Designing a minibinder against an NTF2 fold immunity protein

The target is an NTF2 fold immunity protein domain-containing protein from Pseudomonadota: MIGNTGYVMRESRGSPFSQIRFKMEGCSMMTDEIATATSAFSHFSSKMKRWNEHFYPLMVQDAEEAAGHAIAELGPIFESHVWPDAVRSVERLNSPSAGLPSDYDPENDVIEEANLQSSTCVLLVQSNTGFKDKFRYTLKKRGGEWKLFRRDLFLDDTGKWRSHHI

The starting design is a helical minibinder of 77 residues: MLTEEELVKKLEEILEKRIADSPKAYEEQAELQKELVEEYGSEEKAFEAFKEALKKVSGNAEERAEGFREYYQKENS

Computed backbone of the complex, before any changes:
């Protein structure tokens, strides 16, 4: 029997419940770009979690000694994942903050909404650790790359978004 | 020993810092929790005091308090 023995794995669209981080409004072309932007955010978040887990105990032990190394390792992460003109990105690079729990936690953070408009993607992310805050991340696409542009914190007592360093 | 009023004030300061620098606020909350456990002699009583004070300055206080309780327990296990 000679014929095409391979089937395209993409046979039909799966259930909208197959992955919680892709709860989208159902546009397939926007879904591909949203998935790419979401992947870029997840890669940044994973690197930031590892950076935080590494440096938090060192900063607790000796903040002055740890700071130079923390800056040196944070720089390449931001260069790869954050636009140089991103809002309030310099604050963390100049005075790195680490904590317990990490403020980025891709295993526990939930992307509840993703909204694409032109070359801008806005992610609403529920943190399930720490203060269990809701964050809003703005990513921008430039030259085929998605990188972070700003981070906002939701103030549930006022219903407003406020700028937060990245 | 911190009074309820002093704890509420410290939590207001921590929550204000979280607006722009949540890792710093997380660090300060973890240190405050260690102080509460030492003062109350009980992790459970310290978290109840924290949660009750947090209710006075924040929405979703139970969920927020539990978020830190889970990580505090892991750190000390």
């Amino acid at each position: 029997m000679i014929g095409n023995t391979g089937y395209v794995m993409r046979e039909s669209r799966g259930s909208p419940f197959s992955q919680i981080r892709f709860k989208m409004e159902g546009c397939s072309m926007m879904t591909d770009e949203i998935a790419t932007a979401t992947s870029a955010f997840s890669h940044f978040s994973s690197k930031m979690k590892r950076w935080n887990e590494h440096f938090y105990p060192l900063m607790v032990q000796d903040a002055e000694e740890a700071a130079g190394h923390a800056i040196a390792e944070l720089g390449p992460i931001f260069e790869s994942h954050v636009w140089p003109d991103a809002v309030r990105s310099v604050e963390r690079l100049n005075s790195p903050s680490a904590g317990l729990p990490s403020d980025y936690d891709p295993e526990n953070d939930v992307i509840e909404e993703a909204n694409l408009q032109s070359s801008t993607c806005v992610l609403l992310v529920q943190s399930n650790t720490g203060f269990k805050d809701k964050f809003r991340y703005t990513l921008k696409k430039r030259g085929g790359e998605w990188k972070l542009f700003r981070r906002d914190l939701f103030l549930d007592d006022t219903g407003k978004w406020r700028s937060h360093h990245i | 020993m911190l009074t309820e009023e002093e704890l509420v004030k410290k939590l207001e300061e921590i929550l204000e810092k979280r607006i722009a620098d949540s890792p710093k606020a997380y660090e300060e909350q973890a240190e405050l929790q260690k102080e509460l456990v030492e003062e109350y002699g009980s992790e459970e009583k310290a978290f109840e005091a924290f949660k009750e004070a947090l209710k006075k300055v924040s929405g979703n206080a139970e969920e927020r308090a539990e978020g830190f309780r889970e990580y505090y327990q892991k750190e000390n296990s």

The site combines target loops (S97 to D103, G130 to D133, H164 and H165) with strand residues such as L153 and L155 and a helix carrying Y56. All structures and binding effects here are computed, and none is measured. Each mutant is compared with the working design, the best so far. Edited residues belong to the binder, and the partners they touch belong to the target.

1. What happens with D21G and Q29W? Loop residue D21 hydrogen-bonds to target S97 and H165, while Q29, in helix 2, lies against target F131. The mutant scores below the starting design. The model cannot place it reliably, perhaps because glycine gives up the side chain and loosens the loop, though either edit could be responsible.

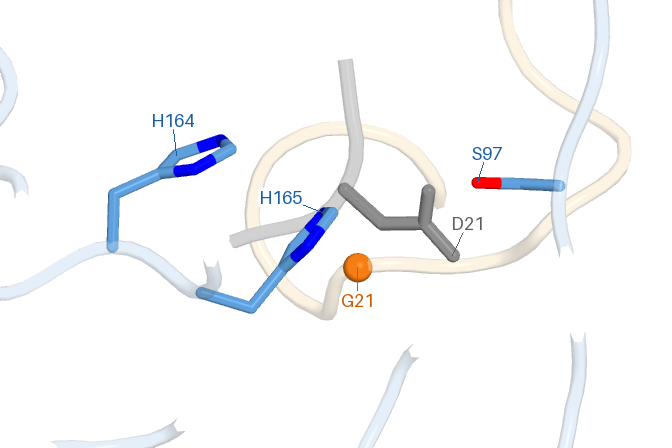
D21G near target S97, H164 and H165, with the old side chain gray, the new one orange and target residues blue. Each close-up shows one of several predicted models, with close polar atoms joined by dashes; the text counts only contacts that most of the models share.

2. How about P23L, Y71L and E75V? P23 in helix 2 sits against target S97, A98 and D103. In helix 4, Y71 covers target L100 and P101, and E75 also meets L100. This combination is expected to hurt. No dependable pose emerges, and disturbing both contacts with that target loop may be why.

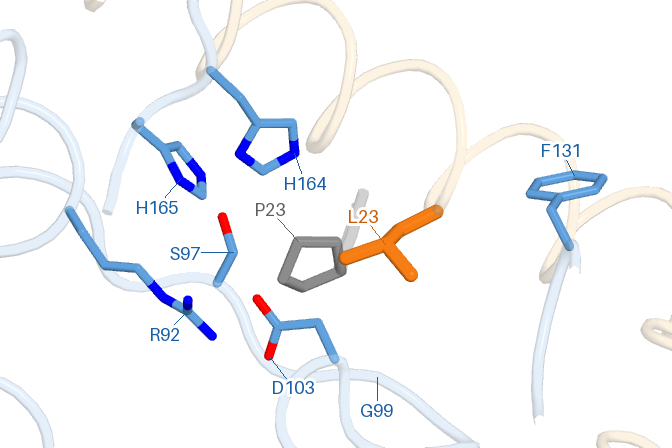
P23L with target R92, S97, G99 and D103.

3. Suppose D21G comes with E63L? D21 supplies the hydrogen bonds to S97 and H165, and E63 in helix 4 only grazes target K132. By the model, this mutant is less likely to bind. Its placement is uncertain, and since E63 contributes so little contact, suspicion falls more on D21G.

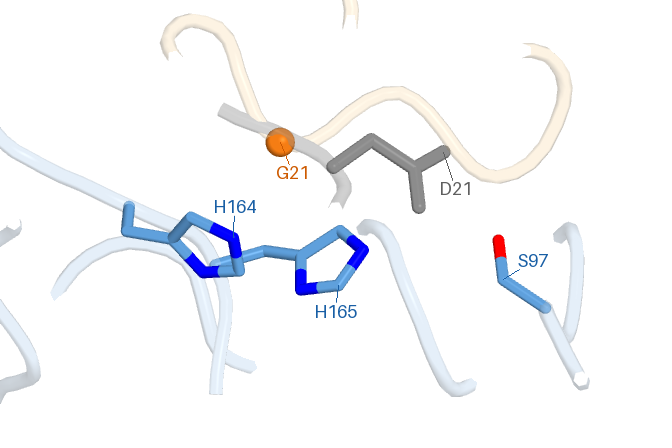
D21G beside target S97, H164 and H165.

4. What do I19L, A20S and D21N do together? In helix 1, I19 rests on target L153, L155 and R162, and A20 brushes R88, H164 and H165. D21 bonds to S97 and H165. The result scores below the working design. With no trustworthy pose, we can only suspect that shape and charge matter here even among similar side chains.

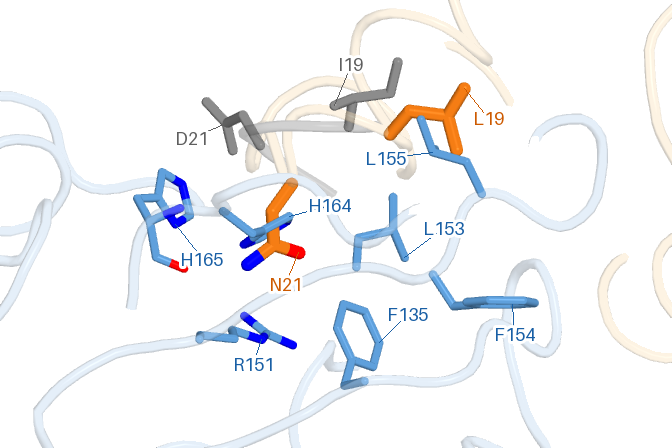
D21N and I19L with target L153, L155, H164 and H165.

5. Now what of R18K and Y26G? R18 in helix 1 forms a salt bridge with target D133 and lies along F131 and L153. Y26 in helix 2 contacts target P101, D103, G130 and F131. The pair is expected to hurt. The model finds no convincing pose, plausibly because glycine removes a large contact surface and favors helices poorly.

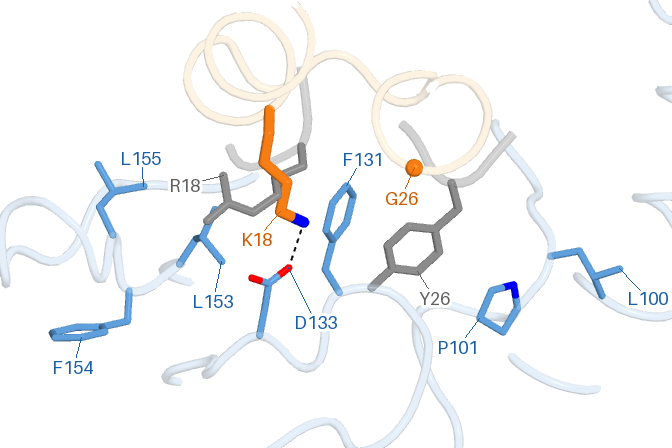
R18K and Y26G with target P101, F131, D133 and L153.

6. Where do D21G, S22E and R64K lead? Next to D21 and its loop bonds, S22 in helix 2 hydrogen-bonds to target H164. R64 in helix 4 lies on target F131, bonds to its backbone and forms salt bridges with D133 and D156. Binding becomes less likely, by the model. The pose is unresolved, and three polar anchors have changed at once, so none can be singled out.

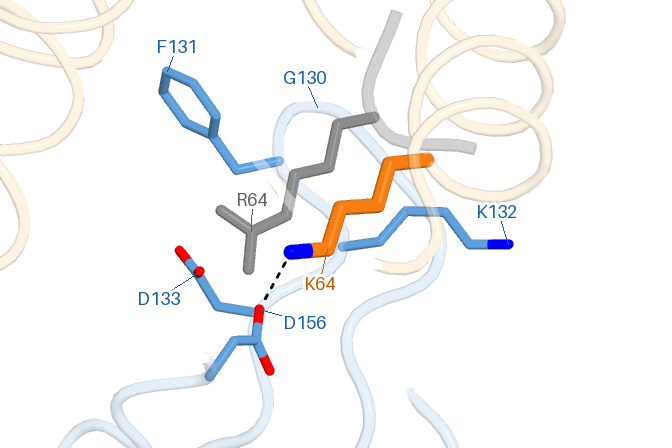
R64K with target F131, D133 and D156.

7. And R18G with I19P? These replace the arginine that pairs with D133 and the isoleucine resting on L153, L155 and R162. The mutant scores about level with the working design, which stays. It adopts a different pose, with G18 just reaching target S97 and H165 and P19 against S97. The tie therefore says little about what the original pose needs.

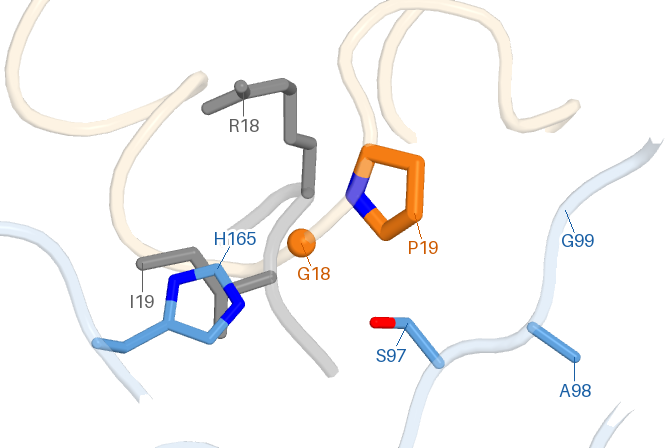
I19P and R18G with target S97, A98, G99 and H165.

8. What follows from K24T and G59R? K24 in helix 2 only skims target S97, and loop residue G59 is at the fringe of target D156. These edits are expected to hurt. The mutant has no reliable pose, which such faint contacts do not explain. An effect on the binder's own fold is possible.

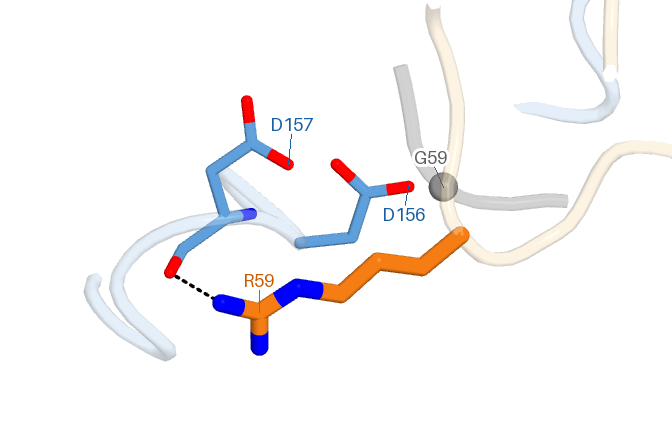
G59R near target D156 and D157.

9. What about S22E and R64K, with D21 kept? S22 bonds to H164, and R64 engages F131, D133 and D156. This mutant scores below the working design. Again no pose is secure, so the pair suffices without D21G. Glutamate may be too long or too acidic near target D103, or lysine may miss arginine's bonds.

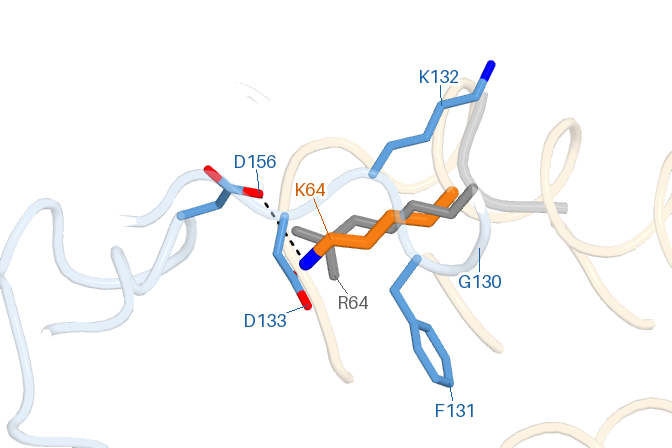
R64K among target G130, F131, D133 and D156.

10. How do S22T and Y26K fare? S22 bonds to H164, and the Y26 ring spans P101, D103, G130 and F131. The mutant is more likely to bind, by the model, and becomes the working design. T22 keeps a bond to H164, while K26 hydrogen-bonds to the backbones of target P101 and S102 and lies against P101 and F131. Binder I19 gains a backbone bond to H164, and binder A25 meets F131. Lysine probably suits the loop's exposed carbonyls, though the two edits share the credit.

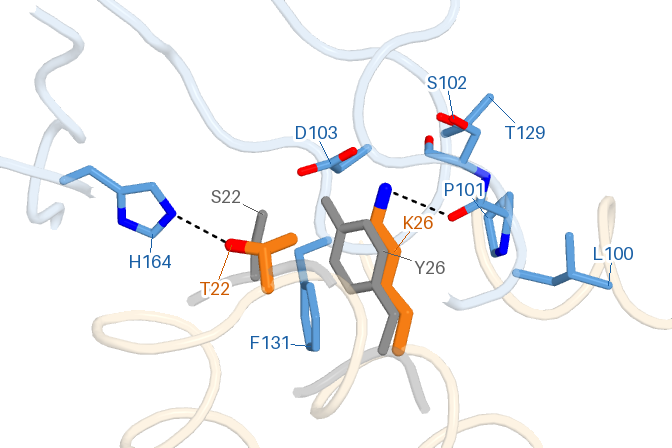
Y26K and S22T with target P101, S102, F131 and H164.

11. What if we add R64V, G67S and Y71D, all in helix 4? R64 holds F131, D133 and D156, G67 lightly touches target G130 and K132, and Y71 covers L100 and P101. The mutant scores far below the working design. No credible pose remains. Valine cannot make salt bridges and aspartate is a poor cover for a nonpolar patch, so the helix likely loses both footholds.

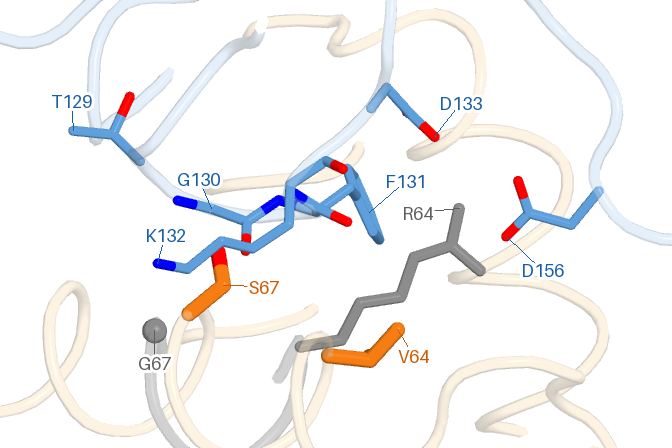
R64V and G67S with target G130, F131, K132, D133 and D156.

12. What comes of P23D, A25S and Q29W in helix 2? P23 lies on S97, A98 and D103, A25 meets F131, and Q29 now has no lasting contact. The edits are expected to help greatly, and all three enter the working design. D23 forms a salt bridge with target R92 and sits against S97, A98 and G99, despite the like charge of D103 nearby. W29 settles on F131, which binder I14, S25 and K26 no longer steadily touch. Binder T22 trades a bond to H164 for one to D103 and reaches target F135. The new charge pair and aromatic contact probably drive the gain, though neither is tested alone. Tryptophan also appears in the first mutant, so context evidently matters.

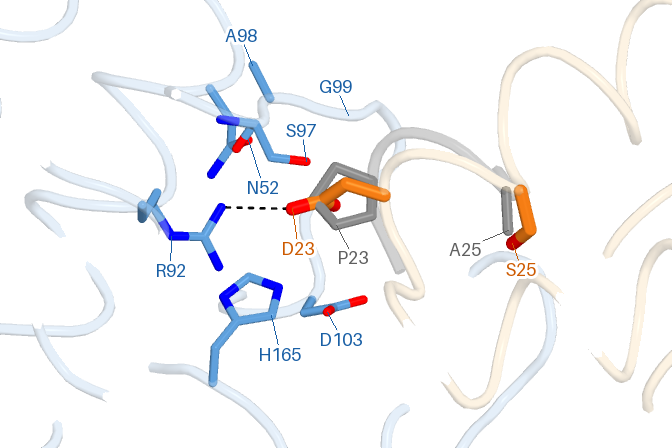
P23D and A25S with target R92, S97, A98, G99 and D103.

13. What is the effect of R18N and R64K? Both arginines flank F131, with R18 paired to D133, and R64 paired to D156 and bonded to the F131 backbone. By the model, the mutant is much less likely to bind. N18 loses the salt bridge and only grazes the target. K64 keeps D156 but drops the backbone bond, so both sides of this loop appear to be held more loosely.

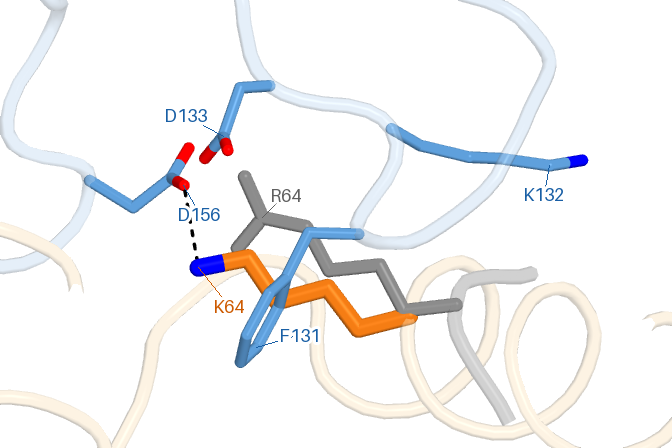
R64K with target F131, K132, D133 and D156.

14. And if R64K is paired with K74L? R64 engages F131 and D156, whereas K74, also in helix 4, has no stable target contact. The score falls far below the working design's. L74 makes no steady contact either, and K64 pairs with both D133 and D156 but again lacks the backbone bond. Binder T22 loses target L153, and binder E27 loses Y56. Charge alone seems insufficient at 64, although K74L may contribute.

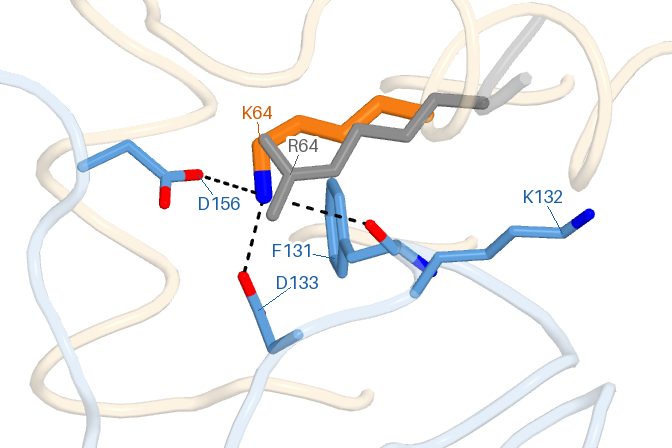
R64K beside target F131, D133 and D156.

15. What do R18N, F50E and E63L bring? R18 holds F131 and D133, F50 in helix 3 makes no regular target contact, and E63 skims K132. The set is expected to hurt badly. The model cannot settle on a pose. Asparagine cannot replace the salt bridge, and a charge at 50 may disturb the binder's core.

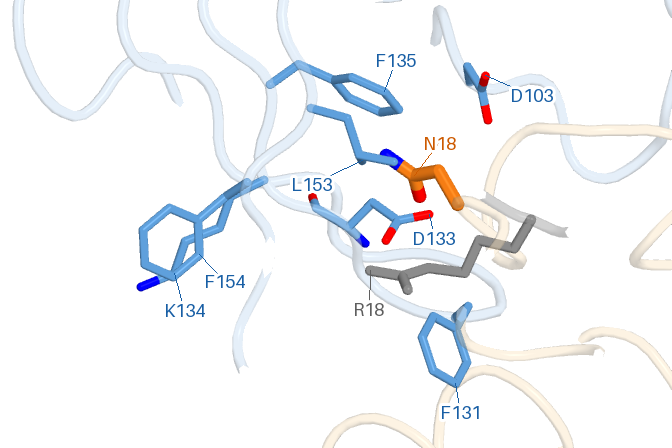
R18N with target F131, D133, F135 and L153.

The best design overall is mutant 12, carrying S22T, P23D, A25S, Y26K and Q29W: MLTEEELVKKLEEILEKRIADTDKSKEEWAELQKELVEEYGSEEKAFEAFKEALKKVSGNAEERAEGFREYYQKENS

It scores far above the start, and the model is confident of its interface.

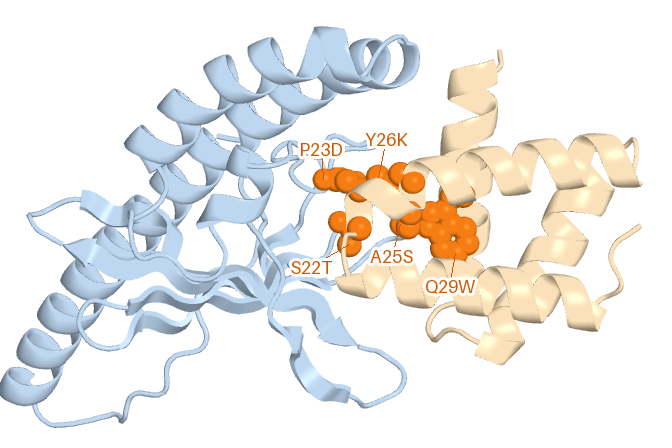
The final complex, with the target pale blue, the binder pale orange and side chains that differ from the start as orange spheres.

So what does this target want? The predictions favor surrounding target F131 with nonpolar and aromatic side chains, here binder L15, W29 and F68, and with arginines at 18 and 64 that also pair with target D133 and D156. They favor a hydrophobic residue at 19 against target L155 and an aromatic at 71 over L100 and P101.

Helix 2 and the loop before it need well-placed polar groups: aspartate at 21 for target S97 and H165, compact threonine at 22 for D103 and F135, aspartate at 23 for R92, and lysine at 26 for D103 and the P101 backbone.

The predictions disfavor mutants that replace D21 or R64, even with similar residues, and those with glutamate at 22, glycine at 26, a smaller residue at 71 or, in this pose, a substitute for R18. Every edit comes in company, so these preferences are inferred from combinations.